# A nanobody at the surface of RuvA

The starting design was a 116-residue nanobody set against several helices and loops of RuvA, a subunit of the Holliday junction branch migration complex from Vibrio cholerae serotype O1.

Target sequence: MIGRLRGTLIEKLPPQILIEVGGIGYEVQMPMSCIYELPNIGEEAIIYTHFVVREDAQLLYGFNTVSERALFREVIKANGVGPKMGLAILSGMTANQFVTCVEKEDISTLIKLPGVGKKTAERLVVEMKDRLKGWGAGDLFTPATDAAPVDSTPVIAQNAQEEAMSALLALGYKPPQASKAVSQVAKAGMSSEELIREALKSMV

Starting binder sequence: EVQLQASGGGLVQAGGSLRLSCAASRSLLEFLPIGWYRQAPGKQRELVASIGILGSTYYPDSVKGRFAISRDNAENTVYLQMNSLKPEDTAVYYCNTFDAALEAFWGQGTQVTVSS

Computed backbone of the complex, before any changes:
Amino acid sequence: MIGRLRGTLIEKLPPQILIEVGGIGYEVQMPMSCIYELPNIGEEAIIYTHFVVREDAQLLYGFNTVSERALFREVIKANGVGPKMGLAILSGMTANQFVTCVEKEDISTLIKLPGVGKKTAERLVVEMKDRLKGWGAGDLFTPATDAAPVDSTPVIAQNAQEEAMSALLALGYKPPQASKAVSQVAKAGMSSEELIREALKSMV
Amino acid sequence: EVQLQASGGGLVQAGGSLRLSCAASRSLLEFLPIGWYRQAPGKQRELVASIGILGSTYYPDSVKGRFAISRDNAENTVYLQMNSLKPEDTAVYYCNTFDAALEAFWGQGTQVTVSS
């Protein structure tokens, strides 16, 4: 339901942030690695959300990129791994660290995470290894430039890339495919529509 | 029911050093990242250092190179070494962590005052 929030950061108190959009404050649970990359309090941020509605709760889980959210959505598909455990895993290690652990079948590092026992770690490796194939290559989880927003062009370009990624993922492309296609065609000043069009041409 | 006890604050001249301690009532291995936060009058709490269970650390630019966080799992204690202190570092310092259920725990604050 709620897929993205664009607003002013009010609080950064991990594992939670408060982002104000149009006078409404949204409480969003985020992995520590994502919180570290957020701008300062009082500045604008864009948060990609996974919305969970239960009888007793309405919960927002947040990420800086659609690729990070896609990883979270894959992790919580594993048997015995819900949204809280998925967030705890990604708060105890980065997206790249997790993908590396799965790729190398590193059970001993995974069980160091609170709440992750041997059975859960083994299940994560078995279920995730094929699903995450290729996710460790390239810059899929590399943070966007940390350059301050000097003008609107760099921010618009980053937003255009995330919109193109979101569109390609919605069409059913895997995150590594989508990321590669977008990065291969990306040029300064391209709109999200131009990026999508050129990326699709490159993926025939 | 988790108790975090922060200590080591005080008055120090600019350019001086202080070491803060945060003692936990349970094993540090039960928690995700452990962080130090500070709150100056009229400001929101801000993170100044974090150390994860796998040992990785994080510092914002305002303190990077001056502050160092470390953990002693045998003593259930996290330390913040603060060097080259500036008057703008004056604040109440808090330690914080959260568990696998994402429940947050805060220590009581310790006052750090840096005189010019």

Numbering is sequential along each chain, without an antibody scheme. In CDR1, Leu32 rested against target Ala88 and Pro114, and Pro33 against target Met32. In CDR2, Ser50 and Tyr58 met target Tyr36, while Leu54 reached target Met93, Thr109 and Lys112. CDR3 placed Phe98 by target Pro14 and Pro15, and Leu102 on the helix bearing target Leu87.

All structures and outcomes here are computed predictions, plausible but unverified by experiment.

## CDR2 and the surface around target Tyr36

The first mutant had serine in place of Leu29 and leucine in place of Gly52. Its complex was predicted to be far tighter than the starting one. Gly52 had made no steady contact, whereas leucine lay against target Tyr36, Gly92 and Met93, and binder Ile53 gained a backbone hydrogen bond to target Gly92. Position 29 stayed peripheral, so filling space with a hydrophobic side chain at 52 was the likelier cause. Both mutations were carried forward.

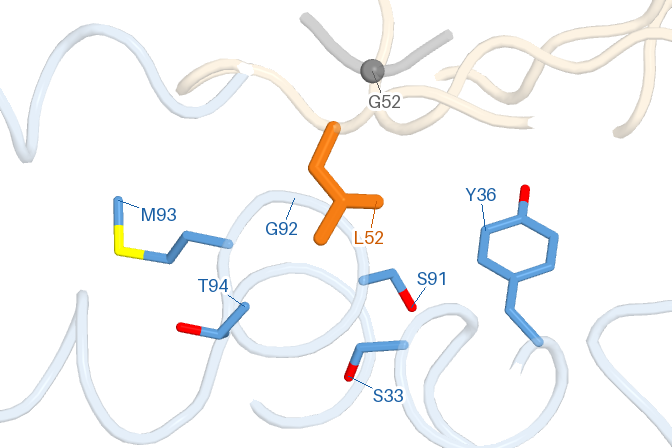
Leucine (orange) in place of Gly52 (gray), with target residues in blue, including Tyr36, Gly92 and Met93. Here and below, any dashes link polar atoms that lie close in one sampled model; the text follows the consensus of the predictions, so the two can differ.

Computationally, the binder carrying aspartate in place of Ser50 and serine in place of Ala100 bound less favorably than the best design so far. Asp50 added a hydrogen bond to target Tyr36, but binder Pro33 and Leu52 lost contact with that residue. Ser100 met target Pro114 as alanine had. The new bond may not have repaid the lost packing.

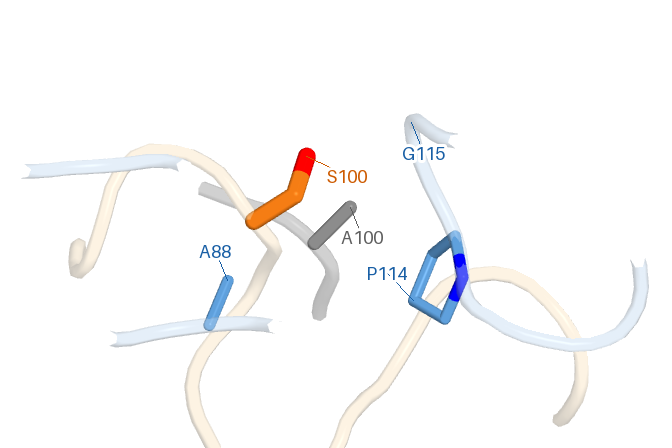
Serine in place of Ala100, near target Ala88, Pro114 and Gly115.

With arginine in place of Ser56 and glutamine in place of Leu102, the predicted result was a loss of binding relative to the best design so far. Position 56 traded a hydrogen bond to target Gln97 for salt bridges with target Glu37 and Asp146. Gln102 still touched target Pro15 and Leu87, but an amide probably suited these nonpolar neighbors less well.

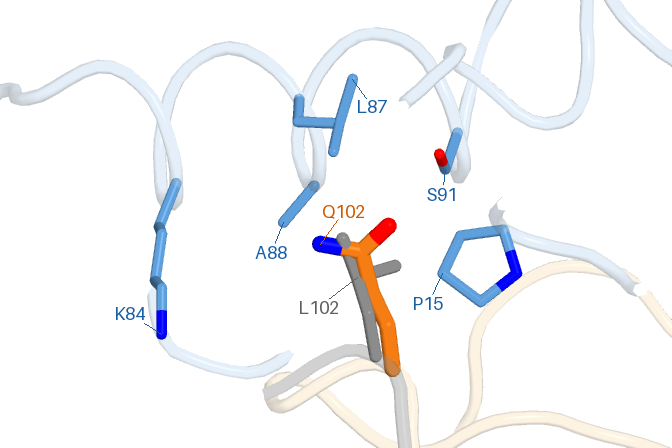
Glutamine in place of Leu102, near target Pro15 and Leu87.

## Where CDR1 meets CDR2

Threonine in place of Pro33 and methionine in place of Ile34 were next weighed against the best design so far, and the predicted advantage went to the mutant. Thr33 kept proline's contacts with target Met32 and Tyr36 and added a hydrogen bond to the latter, which Met34 only grazed. The backbone bond to target Gly92 shifted from binder Ile53 to Leu54. Threonine's bond may have helped, though neither mutation was tested alone. Both were carried forward.

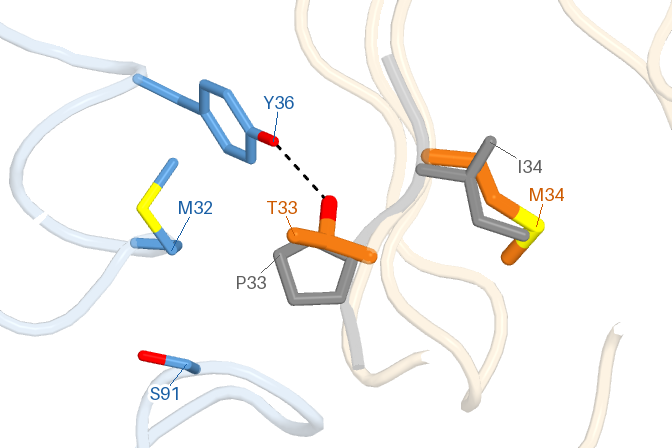
Threonine in place of Pro33 and methionine in place of Ile34, near target Met32, Tyr36 and Ser91.

The complex with proline in place of Leu32 and glycine in place of Ser50 was predicted to be looser than with this new best design. Pro32 no longer reached target Gly92, and Gly50 hardly met target Tyr36. That tyrosine also lost its bond to binder Thr33 and its contact with Leu52, suggesting a poorer fit around the ring.

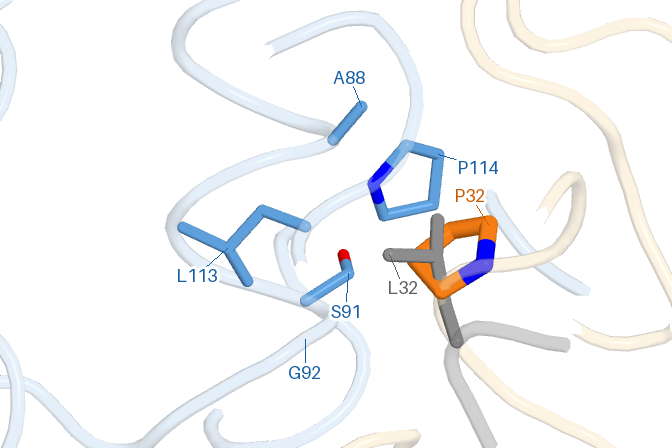
Proline in place of Leu32, near target Ala88, Gly92 and Pro114.

## CDR2 against target Gly92 and Met93

In the model, the binder with glutamine in place of Glu30 and isoleucine in place of Leu52 bound comparably to the best design so far. Position 30 still just brushed target Pro114. Isoleucine kept leucine's contacts with target Tyr36, Gly92 and Met93, as might be expected from its similar size and chemistry. Neither mutation was kept.

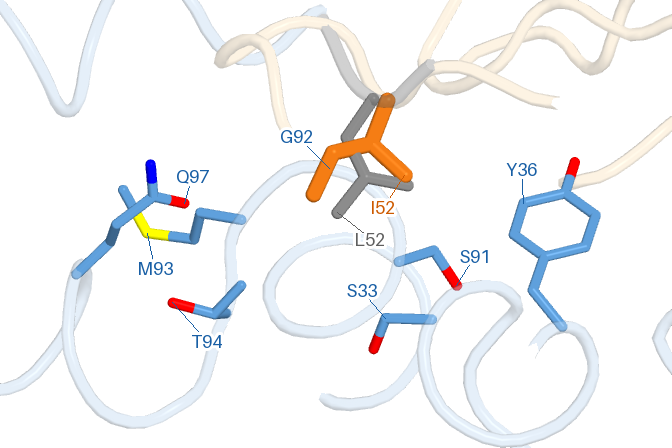
Isoleucine in place of Leu52, near target Tyr36, Gly92 and Met93.

For serine in place of Glu30 and phenylalanine in place of Leu52, the computed result was weaker binding than the best design so far. Position 30 remained marginal. Phe52 left target Gly92 and Met93 for Met32, Ser33 and Ser91, and binder Thr33 lost its hold on target Tyr36. The ring seemed too bulky to sit where leucine had.

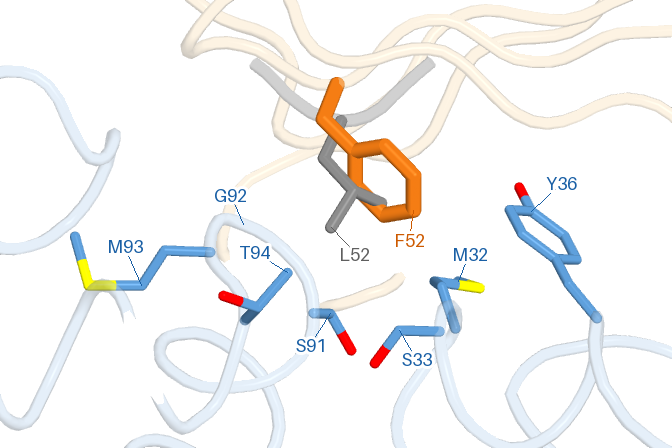
Phenylalanine in place of Leu52, near target Met32, Ser33, Tyr36 and Ser91.

Leucine in place of Ile53 and histidine in place of Ser56, set against the best design so far, gave a predicted tie. Leu53 formed a backbone hydrogen bond with target Gly92 and exchanged target Pro114 for Lys112 and Leu113, while binder Leu54 lost that lysine. His56 leaned more fully on target Thr94. These rearrangements apparently balanced out, and the mutant was set aside.

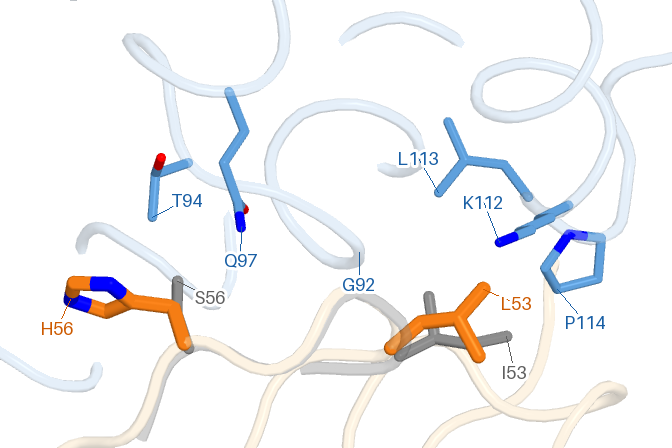
Leucine in place of Ile53 and histidine in place of Ser56, near target Gly92, Thr94 and Lys112.

With glycine in place of Leu52 and glutamate in place of Ala101, the complex was predicted to be far looser than with the best design so far. Glu101 gained a hydrogen bond through its backbone to target Lys84, but position 52 lost every steady contact and binder Thr33 let go of target Tyr36. This mirrored the first mutant and strengthened the case for filling the space at 52.

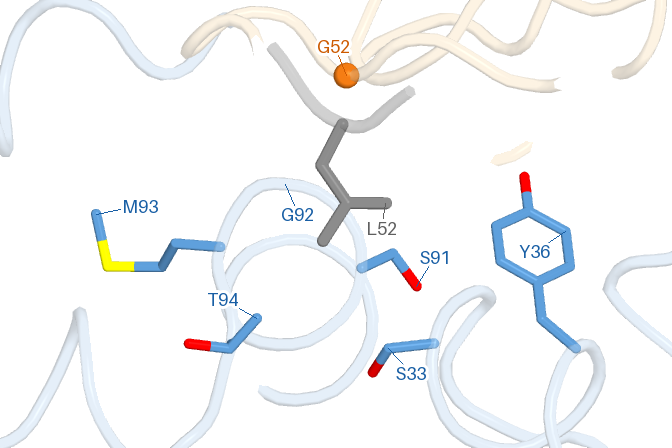
Glycine in place of Leu52, near target Tyr36, Gly92 and Met93.

Computationally, the binder with asparagine in place of Ser50 and histidine in place of Leu52 bound far less favorably than the best design so far. Asn50 hydrogen-bonded to target Tyr36, and His52 to the backbone of target Ser91. However, leucine's contacts were gone, as was the bond from binder Thr33. New polar bonds seemed a poor substitute for the aliphatic fit.

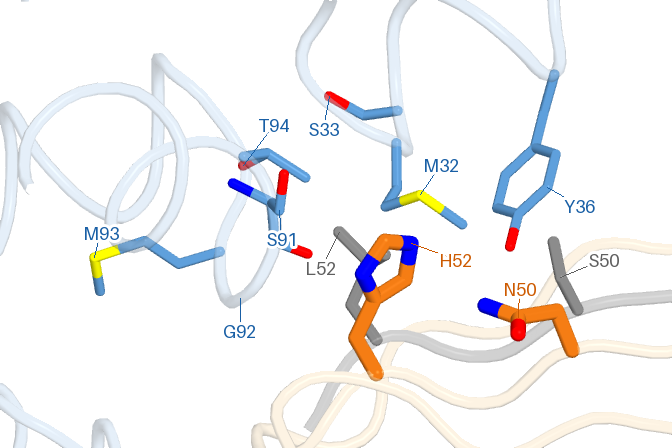
Histidine in place of Leu52 and asparagine in place of Ser50, near target Ser33, Tyr36 and Ser91.

For leucine in place of Thr33 and tyrosine in place of Leu52, predicted binding fell below that of the best design so far. Leu33 met target Met32 and Ser91, and Tyr52 met target Ser91 and Gly92, but neither held target Tyr36. Binder Leu54 also lost its backbone bond to target Gly92, perhaps because the larger side chains displaced the loop.

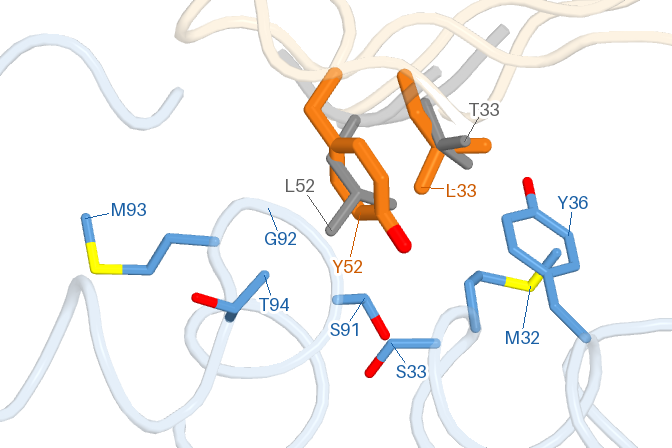
Tyrosine in place of Leu52 and leucine in place of Thr33, near target Met32, Tyr36 and Gly92.

When valine in place of Thr33 and phenylalanine in place of Leu52 were tried, the predicted advantage stayed with the best design so far. Valine, shaped like threonine but without its hydroxyl, kept target Met32 and lost Tyr36. Phe52 again left target Gly92 and Met93, and binder Leu54 lost its bond to that glycine. Either mutation could have contributed.

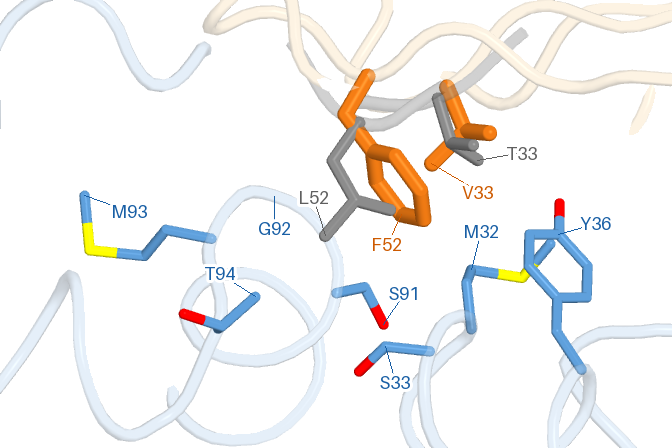
Phenylalanine in place of Leu52 and valine in place of Thr33, near target Met32, Ser33 and Tyr36.

## The surrounding CDR contacts

The complex with leucine in place of Glu30 and tyrosine in place of Leu54 was predicted to be about as tight as with the best design so far. Position 30 stayed at the fringe. Tyr54 gave up backbone bonds to target Gly92 and Gln97 but bonded to the backbone of target Thr109 and Leu113, apparently an even trade. Neither mutation was kept.

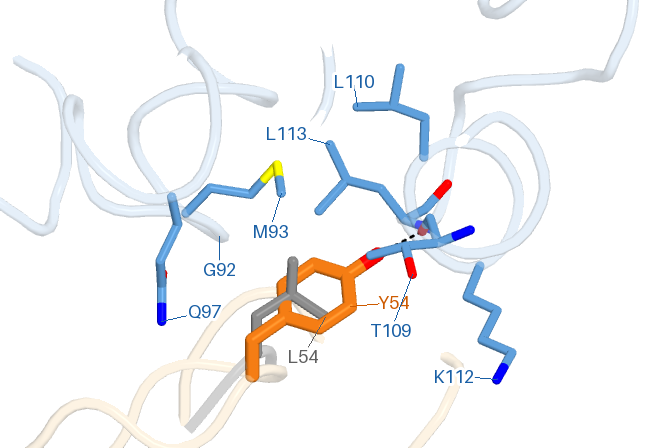
Tyrosine in place of Leu54, near target Met93, Thr109 and Leu113.

In the model, the binder carrying isoleucine in place of Leu52 and asparagine in place of Leu102 bound less well than the best design so far. Ile52 preserved leucine's contacts, as in the earlier tie. Suspicion therefore fell on the polar Asn102, which kept target Pro15 but lost Leu87.

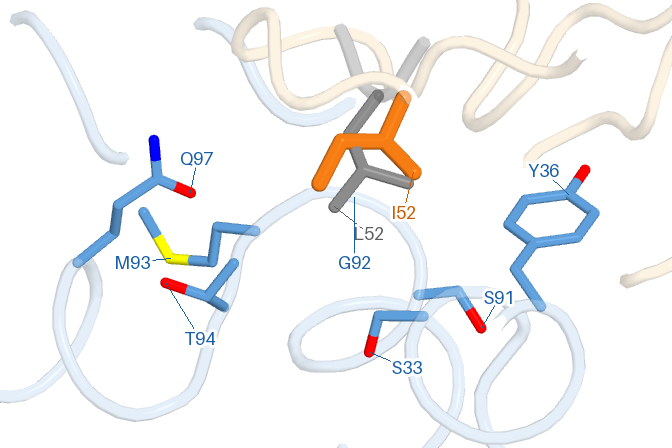
Isoleucine in place of Leu52, beside target Tyr36, Gly92 and Met93.

With histidine in place of Leu32 and arginine in place of Tyr58, the computed result was a loss relative to the best design so far. His32 kept leucine's neighbors and bonded to the backbone of target Ala88. Arg58 lost target Ser33 but formed a salt bridge with target Glu37. The contacts alone did not explain the loss.

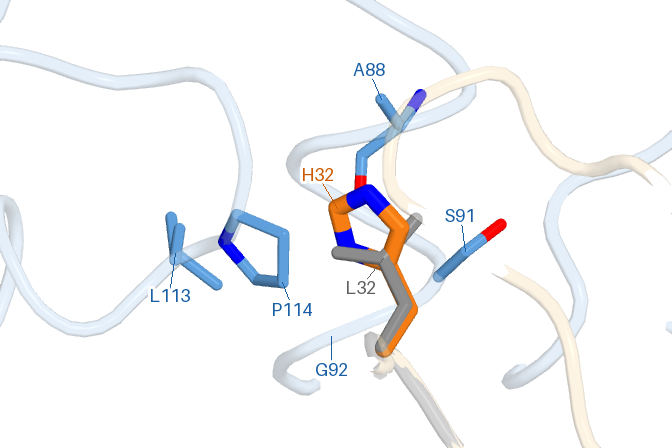
Histidine in place of Leu32, near target Ala88, Ser91 and Pro114.

Glutamine in place of Ser29 and phenylalanine in place of Ser50 left the predicted advantage with the best design so far. Position 29 still skimmed target Lys112 and Pro114, and position 50 still met target Tyr36. Crowding by the new ring was possible, but the unchanged contacts offered no explanation.

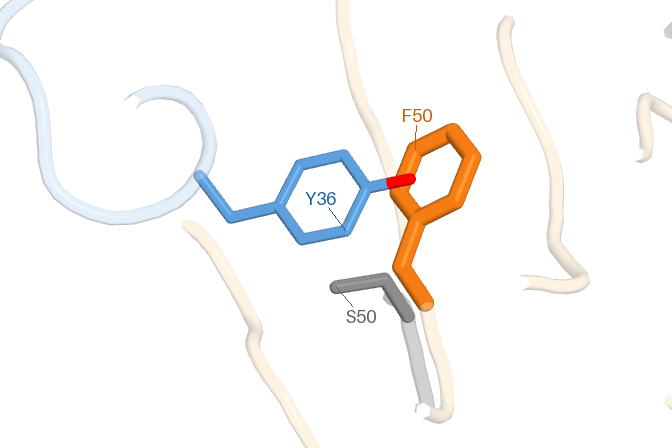
Phenylalanine in place of Ser50, beside target Tyr36.

With arginine in place of Leu54 and glycine in place of Ala101, the complex was predicted to be no tighter or looser than with the best design so far. Arg54 kept the backbone bonds to target Gly92 and Gln97 and the contacts with target Met93 and Thr109, which may have made the like charge of nearby target Lys112 tolerable. Position 101 stayed marginal, and neither mutation was kept.

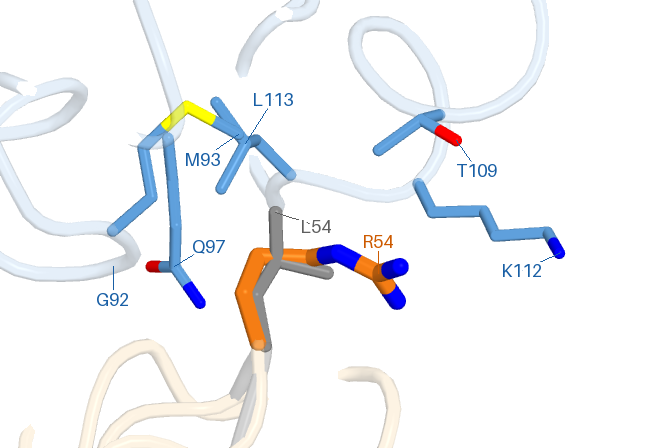
Arginine in place of Leu54, near target Gly92, Met93 and Lys112.

## The interface as a whole

The best design overall was the fourth mutant, predicted to bind far better than the start. It carried serine in place of Leu29, threonine in place of Pro33, methionine in place of Ile34 and leucine in place of Gly52.

Final binder sequence: EVQLQASGGGLVQAGGSLRLSCAASRSLSEFLTMGWYRQAPGKQRELVASILILGSTYYPDSVKGRFAISRDNAENTVYLQMNSLKPEDTAVYYCNTFDAALEAFWGQGTQVTVSS

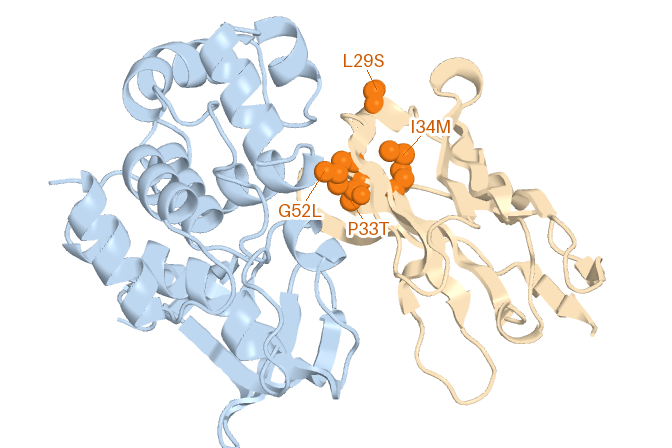
The final complex, with the target pale blue, the binder pale orange and side chains that differ from the start as orange spheres.

Above all, the predictions favored a medium aliphatic side chain, leucine or isoleucine, at binder position 52, against target Tyr36, Gly92 and Met93. Around that tyrosine they favored a small hydrogen-bonding threonine at binder position 33, serine at 50 and tyrosine at 58, with leucines at 32 and 102 covering the neighboring helix. Binder position 54 accepted leucine, tyrosine or arginine against target Met93 and Thr109, and position 30 seemed tolerant.

The predictions disfavored glycine or a ring at binder position 52, polar amides at 102, and extra hydrogen bonds or salt bridges bought at the cost of nonpolar packing. Because mutations came in pairs, each preference is an inference, best supported at position 52.